The binder covers a surface of the Bacillaceae UPF0738 protein SAMN05216565_102533 built around the edge of a β-strand. Neighbouring strands present a pair of tyrosines, and nearby helices add acidic, amide and aromatic side chains. Our 74-residue minibinder pairs its first strand with that edge and lays its first helix against the target's sheet.

Target sequence: MQKKIEITEIKLNGDRFEFYTSESRFELHNIKATGQMLVDSDGLSFIYIIENEQEYLYLSLPVTVWPSLQELLNTSYMPLFITQNDEVELEGMKDELSYLISNIEGNANYGEDMVKKVEELFLNKTI

Starting binder: GVRVELFYHKGSLHILILDDNGNSVMLRMPSATVSEAVELLELLKKAARKLDFSEVVKIAEEEGKKFPGAEFIN

A model of the two together, with the target as the first chain:
């Protein structure tokens, strides 16, 4: 994945979950959400795929932001990727993330570490 | 139902196809780009809405021939 953009912070602002990155190596113009996610079991992360007119870009959602993602799953609030130039609604994120979590639960094909983290942080959250 | 998903594992893209009866196969695609794998994933997700597990696997097998080094696991 060549243009991987790490999401470093998710802020709740009213009915908006605002996804921020500290990535500054390039400007993001004409960004469109694809509605497609994938699992990065090597990186212990979920990836949301966005695109510009030229290529795919990969929003990385590392374990550090999973508590906020779990909260998102329990609301109807809008997930938005916030850049210097735009706000991009991450269409389908809630449905795709729920789908991936249900497929990972108990499924060793995803690798032991990925399964354990998903089960701990999304499925056994009560403290 | 038949479920299909894309994941990155051990340096390669994989498509996992599984059903509610415990059947599963995994297509490992060491030469595929993410864009190519997403196109295949979307094709297989569409097929999974209408076709059974064995039919979806056959489509994945045919499409997988486009990728040098692709292999089925299971």
């Amino acid at each position: 994945m060549q243009k991987k953009i790490e999401i470093t912070e998710i802020k709740l602002n009213g009915d908006r979950f605002e996804f921020y990155t500290s990535e500054s190596r390039f400007e993001l113009h004409n960004i469109k959400a694809t509605g497609q996610m994938l699992v990065d079991s090597d990186g212990l992360s979920f990836i949301y795929i966005i695109e510009n007119e030229q290529e795919y870009l990969y929003l990385s959602l590392p374990v550090t932001v999973w508590p906020s993602l779990q909260e998102l799953l329990n609301t109807s609030y809008m997930p938005l990727f916030i850049t210097q130039n735009d706000e991009v609604e991450l269409e389908g994120m809630k449905d795709e993330l729920s789908y991936l979590i249900s497929n990972i639960e108990g499924n060793a094909n995803y690798g032991e570490d990925m399964v354990k983290k998903v089960e701990e942080l999304f499925l056994n959250k009560t403290i | 139902g038949v479920r299909v998903e894309l994941f990155y594992h051990k340096g390669s893209l994989h498509i996992l196809i599984l059903d509610d009866n415990g059947n599963s196969v995994m297509l490992r695609m060491p030469s595929a780009t993410v864009s190519e794998a997403v196109e295949l994933l979307e094709l297989l997700k569409k097929a999974a809405r209408k076709l059974d597990f064995s039919e979806v696997v056959k489509i994945a097998e045919e499409e997988g021939k486009k990728f040098p080094g692709a292999e089925f696991i299971n």

Every structure and outcome here comes from computation, and none has been measured. At each step we compare one mutation with the template, meaning the best design so far.

Q: Is the S35D variant predicted to be the better binder?

A: No, it is predicted to be comparable. In the binder's first helix, Ser35 rests against target Tyr56. Aspartate keeps that contact and adds a hydrogen bond to target Tyr58. Nearby packing increases, but binder Arg3 loses its hydrogen bond to target Asn103, so the changes may offset each other. We keep serine.

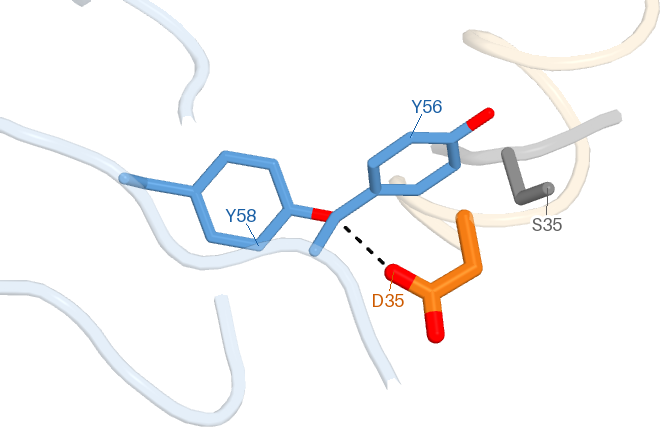
S35D beside target Tyr56 and Tyr58, with the old side chain gray, the new one orange and target residues blue. These views use one predicted model apiece and draw its polar contacts as dashes; the text follows the consensus of the predictions, so the two can differ.

Q: What is the predicted effect of G11N on binding?

A: None. Binder Gly11 sits in a loop and hydrogen-bonds to target Asp42 through its backbone. Asparagine makes the same bond, which needs no help from a side chain. Glycine stays.

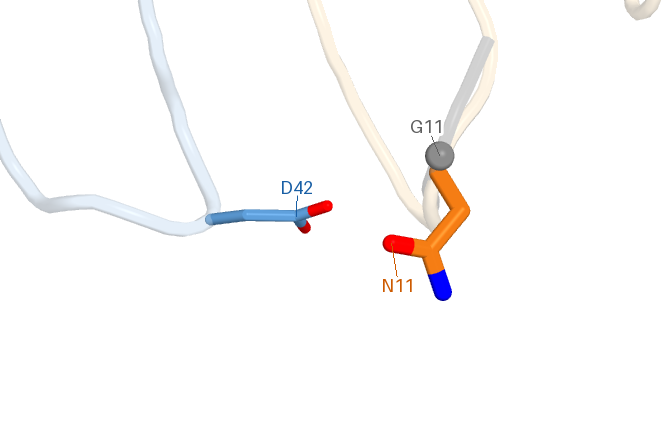
G11N with target Asp42.

Q: Would L16S hurt the binder's grip on the target?

A: No, binding is expected to hold steady. Leu16, on the binder's second strand, lies against target Tyr110, while the smaller serine makes no lasting contact. That hydrophobic contact apparently contributes little. The template is unchanged.

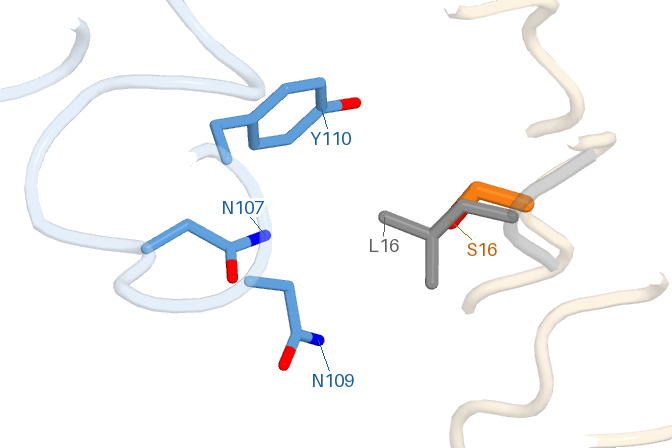
L16S with target Asn107, Asn109 and Tyr110.

Q: In which direction does E42L shift predicted affinity?

A: Upward, by a large margin. Glu42, in the binder's first helix, only grazes target Gln36, whereas leucine settles against it. A nonpolar side chain may cover this part of the sheet without the cost of stripping water from a charge. Elsewhere, binder Arg3 gains a hydrogen bond to target Tyr99 and binder Phe7 meets target Asn109, although some hydrogen bonding to target Ser41 is lost. Leu42 enters the template.

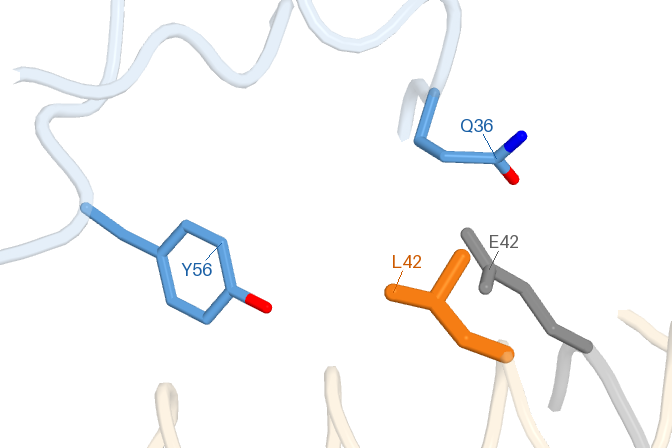
E42L with target Gln36 and Tyr56.

Q: Is the L16E variant likely to gain or lose affinity?

A: It is predicted to gain. Binder position 16 trades its contact with target Tyr110 for hydrogen bonds to target Asn103 and Asn109. Recall that serine brought no benefit on the earlier template, so removing leucine is probably not enough. Glutamate seems to supply both the reach and the hydrogen-bond acceptors that these amides call for. We carry it forward.

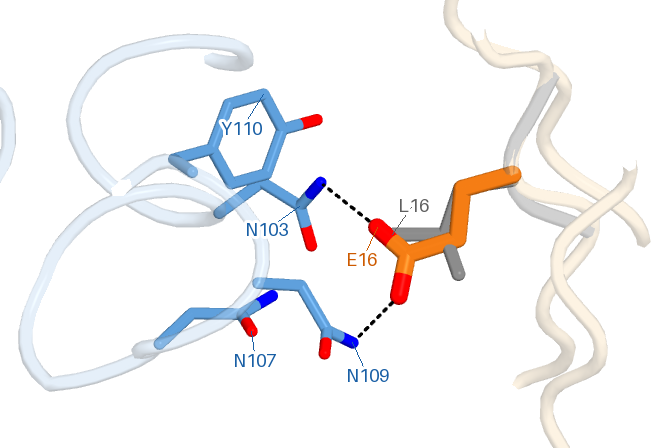
L16E with target Asn103, Asn107, Asn109 and Tyr110.

Q: Is Y8K predicted to make a better binder?

A: Yes, it is predicted to bind better. On the binder's first strand, both residues pair backbone to backbone with target Val39 and Ser41. Tyrosine also leans on target Asp40 and Asp42, contacts that lysine gives up. A positive charge plausibly suits this acidic neighbourhood better than an aromatic ring, although no salt bridge appears. Lys8 joins the template.

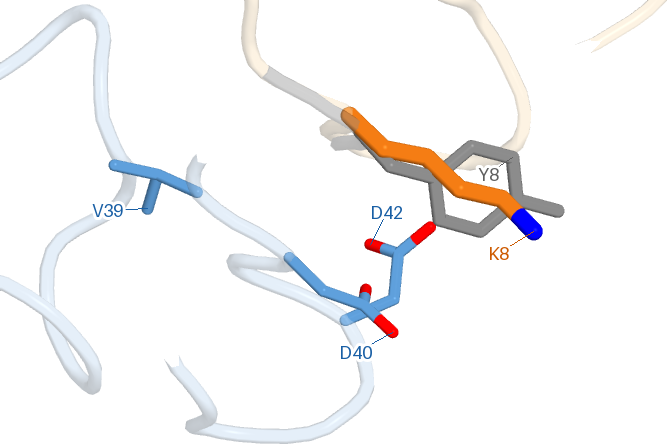
Y8K with target Val39, Asp40 and Asp42.

Q: What verdict describes the computed effect of R3I on binding?

A: Decline. From its loop, binder Arg3 forms a salt bridge with target Glu96 and lies against target Tyr99. Isoleucine loses both and merely brushes target Asn103, which also loses its hydrogen bond to binder Glu16. The shorter, branched side chain may lack the necessary reach. We keep arginine.

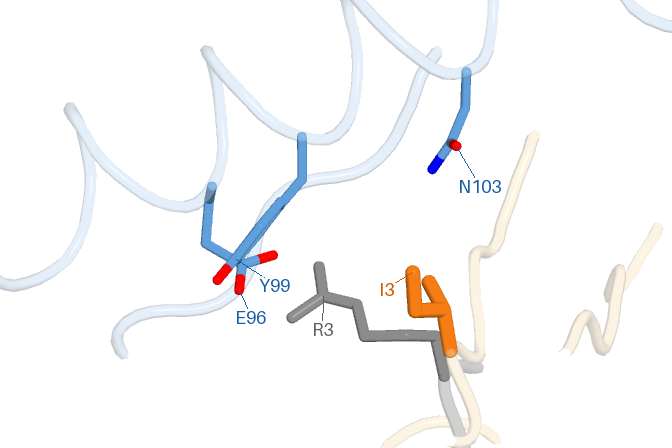
R3I with target Glu96, Tyr99 and Asn103.

Q: Would H9Y loosen the binder's hold?

A: No, modelled binding stays about level. His9, on the binder's first strand, touches target Ser41 and Tyr110. Tyrosine touches target Ser41 and Gly111 instead, apparently an even exchange. Histidine remains.

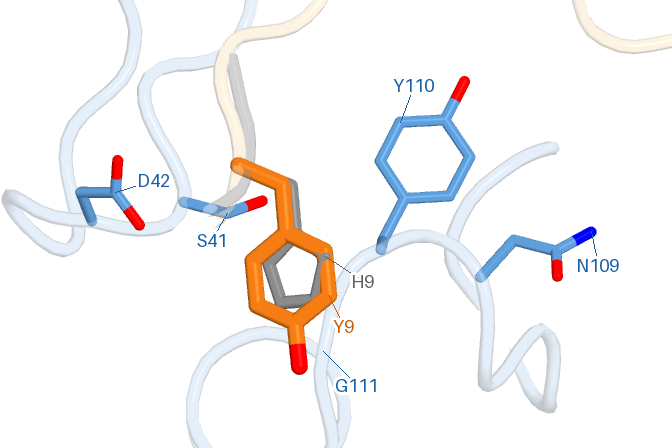
H9Y with target Ser41, Asp42, Asn109, Tyr110 and Gly111.

Q: Which way would you expect K8S to move affinity?

A: Downward, and the predicted drop is large. Serine preserves the strand pairing of binder Lys8 and even adds hydrogen bonds to target Asp40 and Ser41, while binder His9 loses its packing against target Ser41. Removing a positive charge near the target's aspartates may matter. Yet tyrosine is also neutral and trailed lysine by less, and the contacts do not explain the size of this fall. We retain lysine.

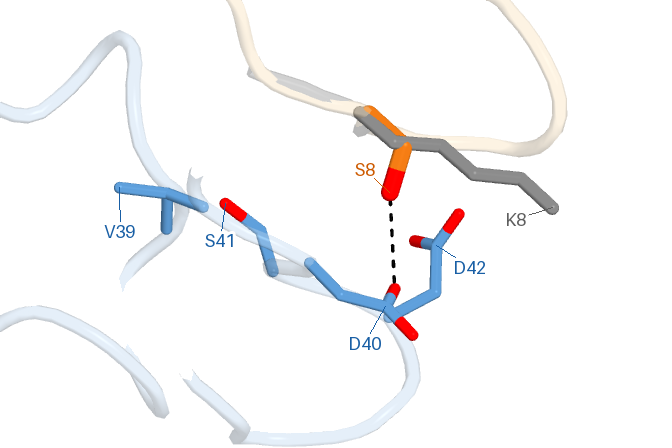
K8S with target Val39, Asp40, Ser41 and Asp42.

Q: Does H9T stand to gain or lose affinity?

A: Neither, according to the prediction. Threonine only skims the patch around target Ser41 and Tyr110 where histidine rests, and binder Glu16 loses its hydrogen bond to target Asn103. A ring at binder position 9 therefore seems dispensable. The template stands.

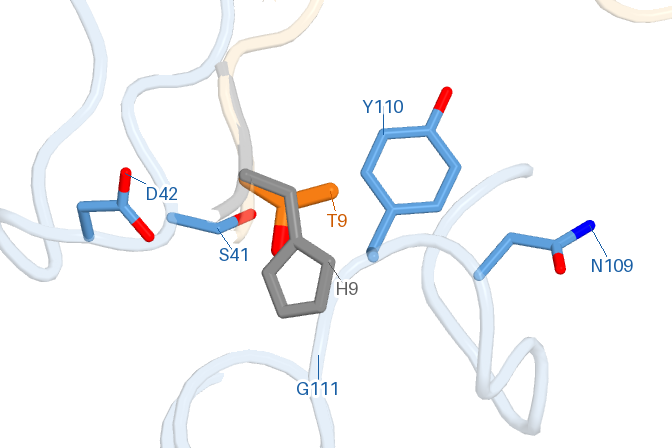
H9T with target Ser41, Asp42, Asn109, Tyr110 and Gly111.

Q: Is the H9E variant predicted to outdo the template?

A: No, the two are predicted to bind similarly. Glutamate keeps histidine's contact with target Ser41 and exchanges target Tyr110 for Gly111. Even a negative charge seems acceptable here, but we have no reason to adopt it.

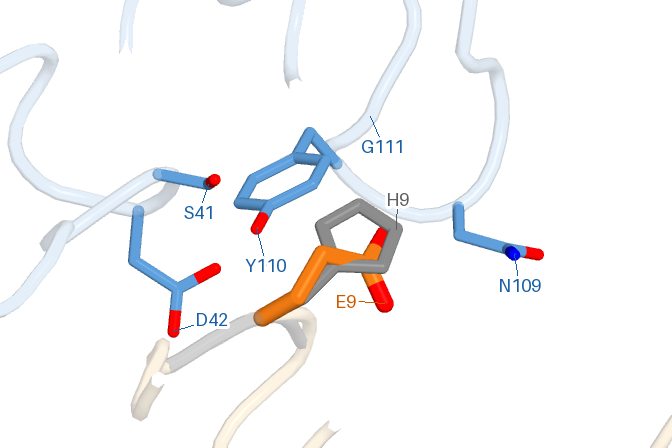
H9E with target Ser41, Asp42, Asn109, Tyr110 and Gly111.

Q: What does L41M mean for predicted binding?

A: Improvement. In the current template, Leu41 of the binder's first helix has no persistent contact with the target. Methionine reaches target Gln36, probably because its unbranched chain is longer and more flexible. Met41 goes into the template beside Leu42.

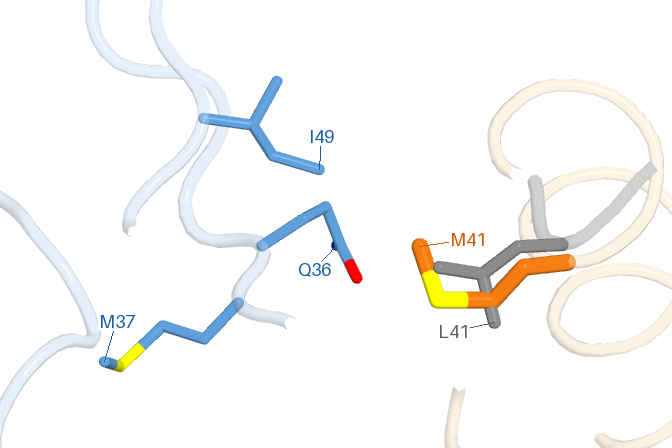
L41M with target Gln36, Met37 and Ile49.

Q: Would E5P weaken the binder's grip?

A: No, it is predicted to strengthen it. Binder Glu5, in the loop before the first strand, touches target Leu100 but puts its negative charge near target Glu96. Proline sits against target Tyr99 instead. Relief of repulsion, packing against the aromatic ring and a stiffer backbone could all contribute, and this step cannot separate them. We adopt proline.

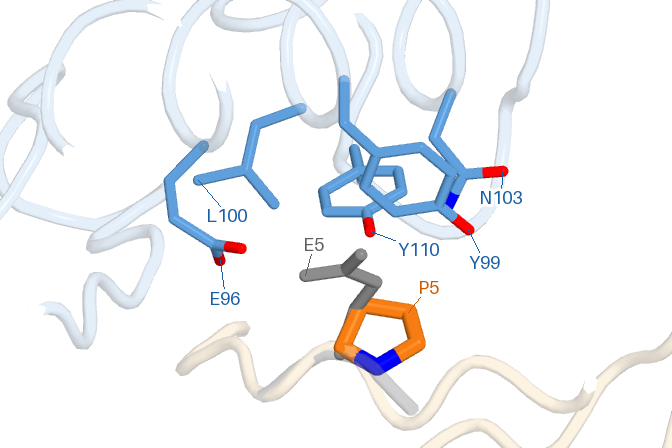
E5P with target Glu96, Tyr99, Leu100, Asn103 and Tyr110.

Q: In which direction does R3M move affinity?

A: In neither, as computed affinity is about unchanged. In this template, binder Arg3 lies against target Tyr99 without the earlier salt bridge, and methionine does likewise. Set beside the isoleucine result, this suggests that reaching the ring matters more than charge, though the templates differ. Arginine stays.

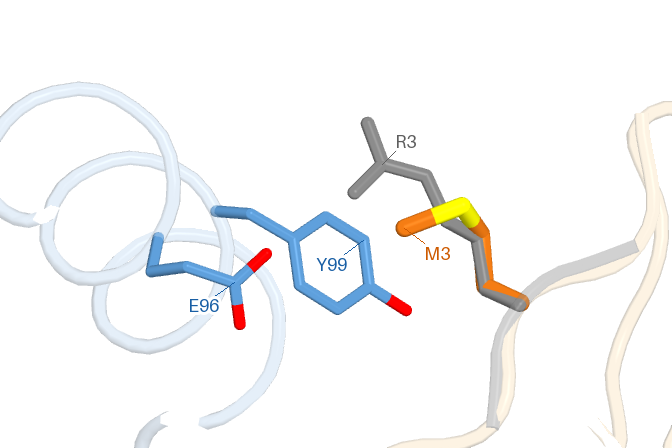
R3M with target Glu96 and Tyr99.

Q: Should we expect G11H to gain or lose affinity?

A: Affinity is expected to hold. Histidine preserves the backbone hydrogen bond from this binder loop to target Asp42, just as asparagine did. There appears to be room for a side chain but no reward for one, so we keep glycine.

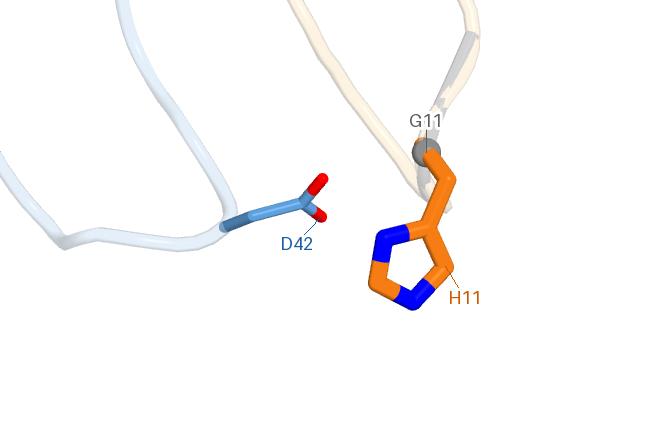
G11H with target Asp42.

Q: Is the E39R variant predicted to bind better?

A: No, it is predicted to be on a par. Glu39, in the binder's first helix, lies against target Tyr56 and hydrogen-bonds to it, whereas arginine hardly meets it. Meanwhile, binder Arg3 regains its salt bridge with target Glu96, which may compensate. Glutamate remains.

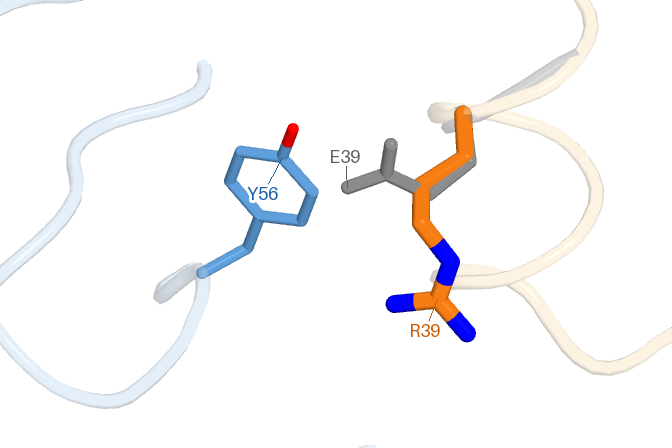
E39R with target Tyr56.

Q: What verdict sums up the predicted binding effect of H9Y on the present template?

A: None. Binder His9 now contacts target Ser41, Tyr110 and Gly111 and hydrogen-bonds to the backbone of target Asn109. Tyrosine keeps the packing without the bond, suggesting that this bond adds little. We again keep histidine.

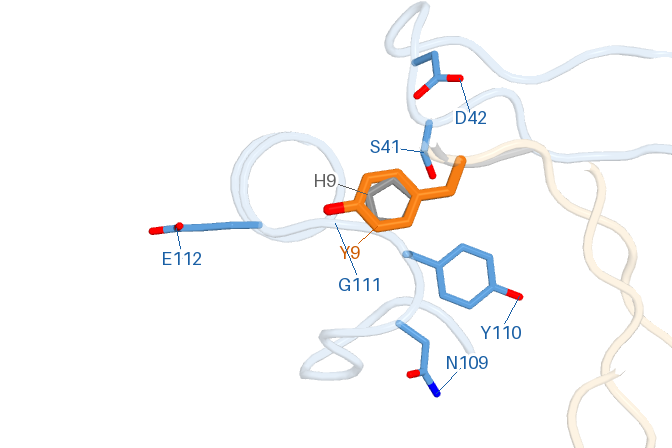
H9Y with target Ser41, Asp42, Asn109, Tyr110, Gly111 and Glu112.

Q: Would S35A cost the binder any grip?

A: No, predicted binding holds steady. Serine and alanine at this binder helix position both make only glancing contact with target Tyr56 and Tyr58, so the hydroxyl seems unimportant. The template keeps serine.

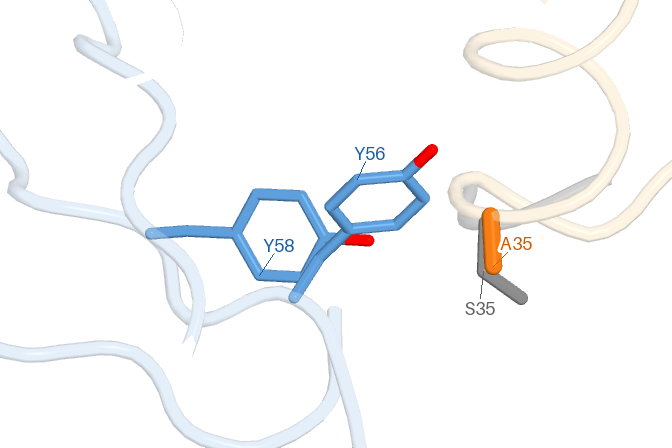
S35A with target Tyr56 and Tyr58.

Q: Which way does L18E shift predicted affinity?

A: Neither way. Leu18, on the binder's second strand, sits at the fringe of target Tyr99 and Asn103. Glutamate makes a hydrogen bond to that tyrosine, but the bond may only repay the cost of drawing a charge partly out of water. Leucine stays.

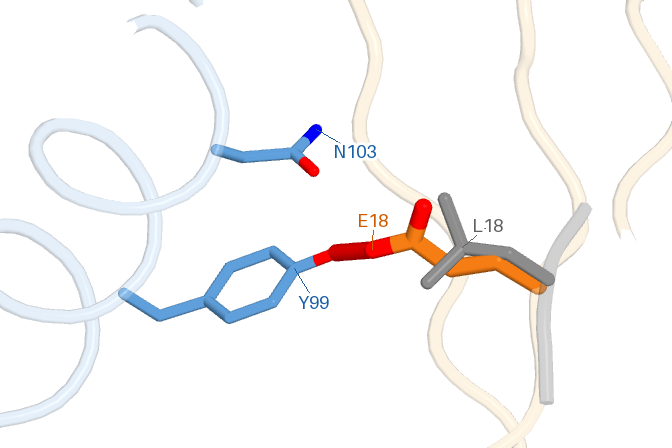
L18E with target Tyr99 and Asn103.

The best design of the series carries E42L, L16E, Y8K, L41M and E5P. It is predicted to bind far better than the starting binder, and its interface is modelled with confidence.

Final binder: GVRVPLFKHKGSLHIEILDDNGNSVMLRMPSATVSEAVELMLLLKKAARKLDFSEVVKIAEEEGKKFPGAEFIN

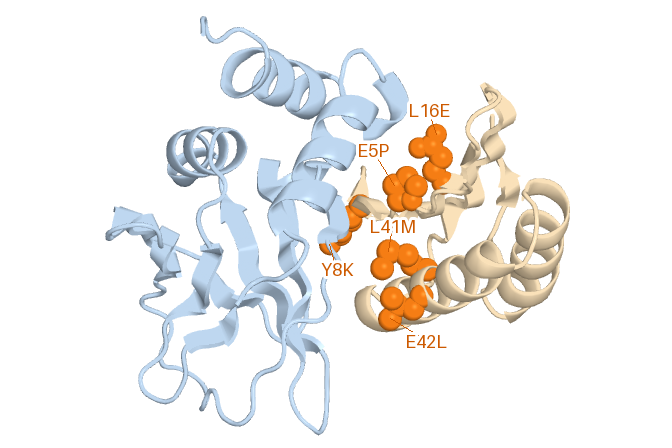
The whole final complex, with the target pale blue, the binder pale orange and side chains that differ from the start shown as orange spheres.

So what does this target want from a binder? The predictions favor a design built on strand pairing, with the backbone of binder Leu6 and Lys8 bonded to target Val39 and Ser41, and the following loop bonded to target Asp42. Binder Phe7, Val34, Val38 and Lys45 add side-chain contacts, although no step tests their importance.

Around that core, the predictions favor nonpolar side chains at binder positions 41 and 42 that reach target Gln36, and lysine at binder position 8 near the target's aspartates. They also favor a long hydrogen-bond acceptor at binder position 16, facing target Asn103. Against target Tyr99, they favor proline at binder position 5 and a long, flexible side chain at position 3. Binder positions 9, 11, 18, 35 and 39 tolerate the mutations tried without a predicted gain.

The choices to avoid, on these predictions, are serine at binder position 8, a short branched residue such as isoleucine at 3, and glutamate at 5 or 42. An extra hydrogen bond is no guarantee of better predicted binding, so ask first whether a side chain's reach and charge suit the surface it faces.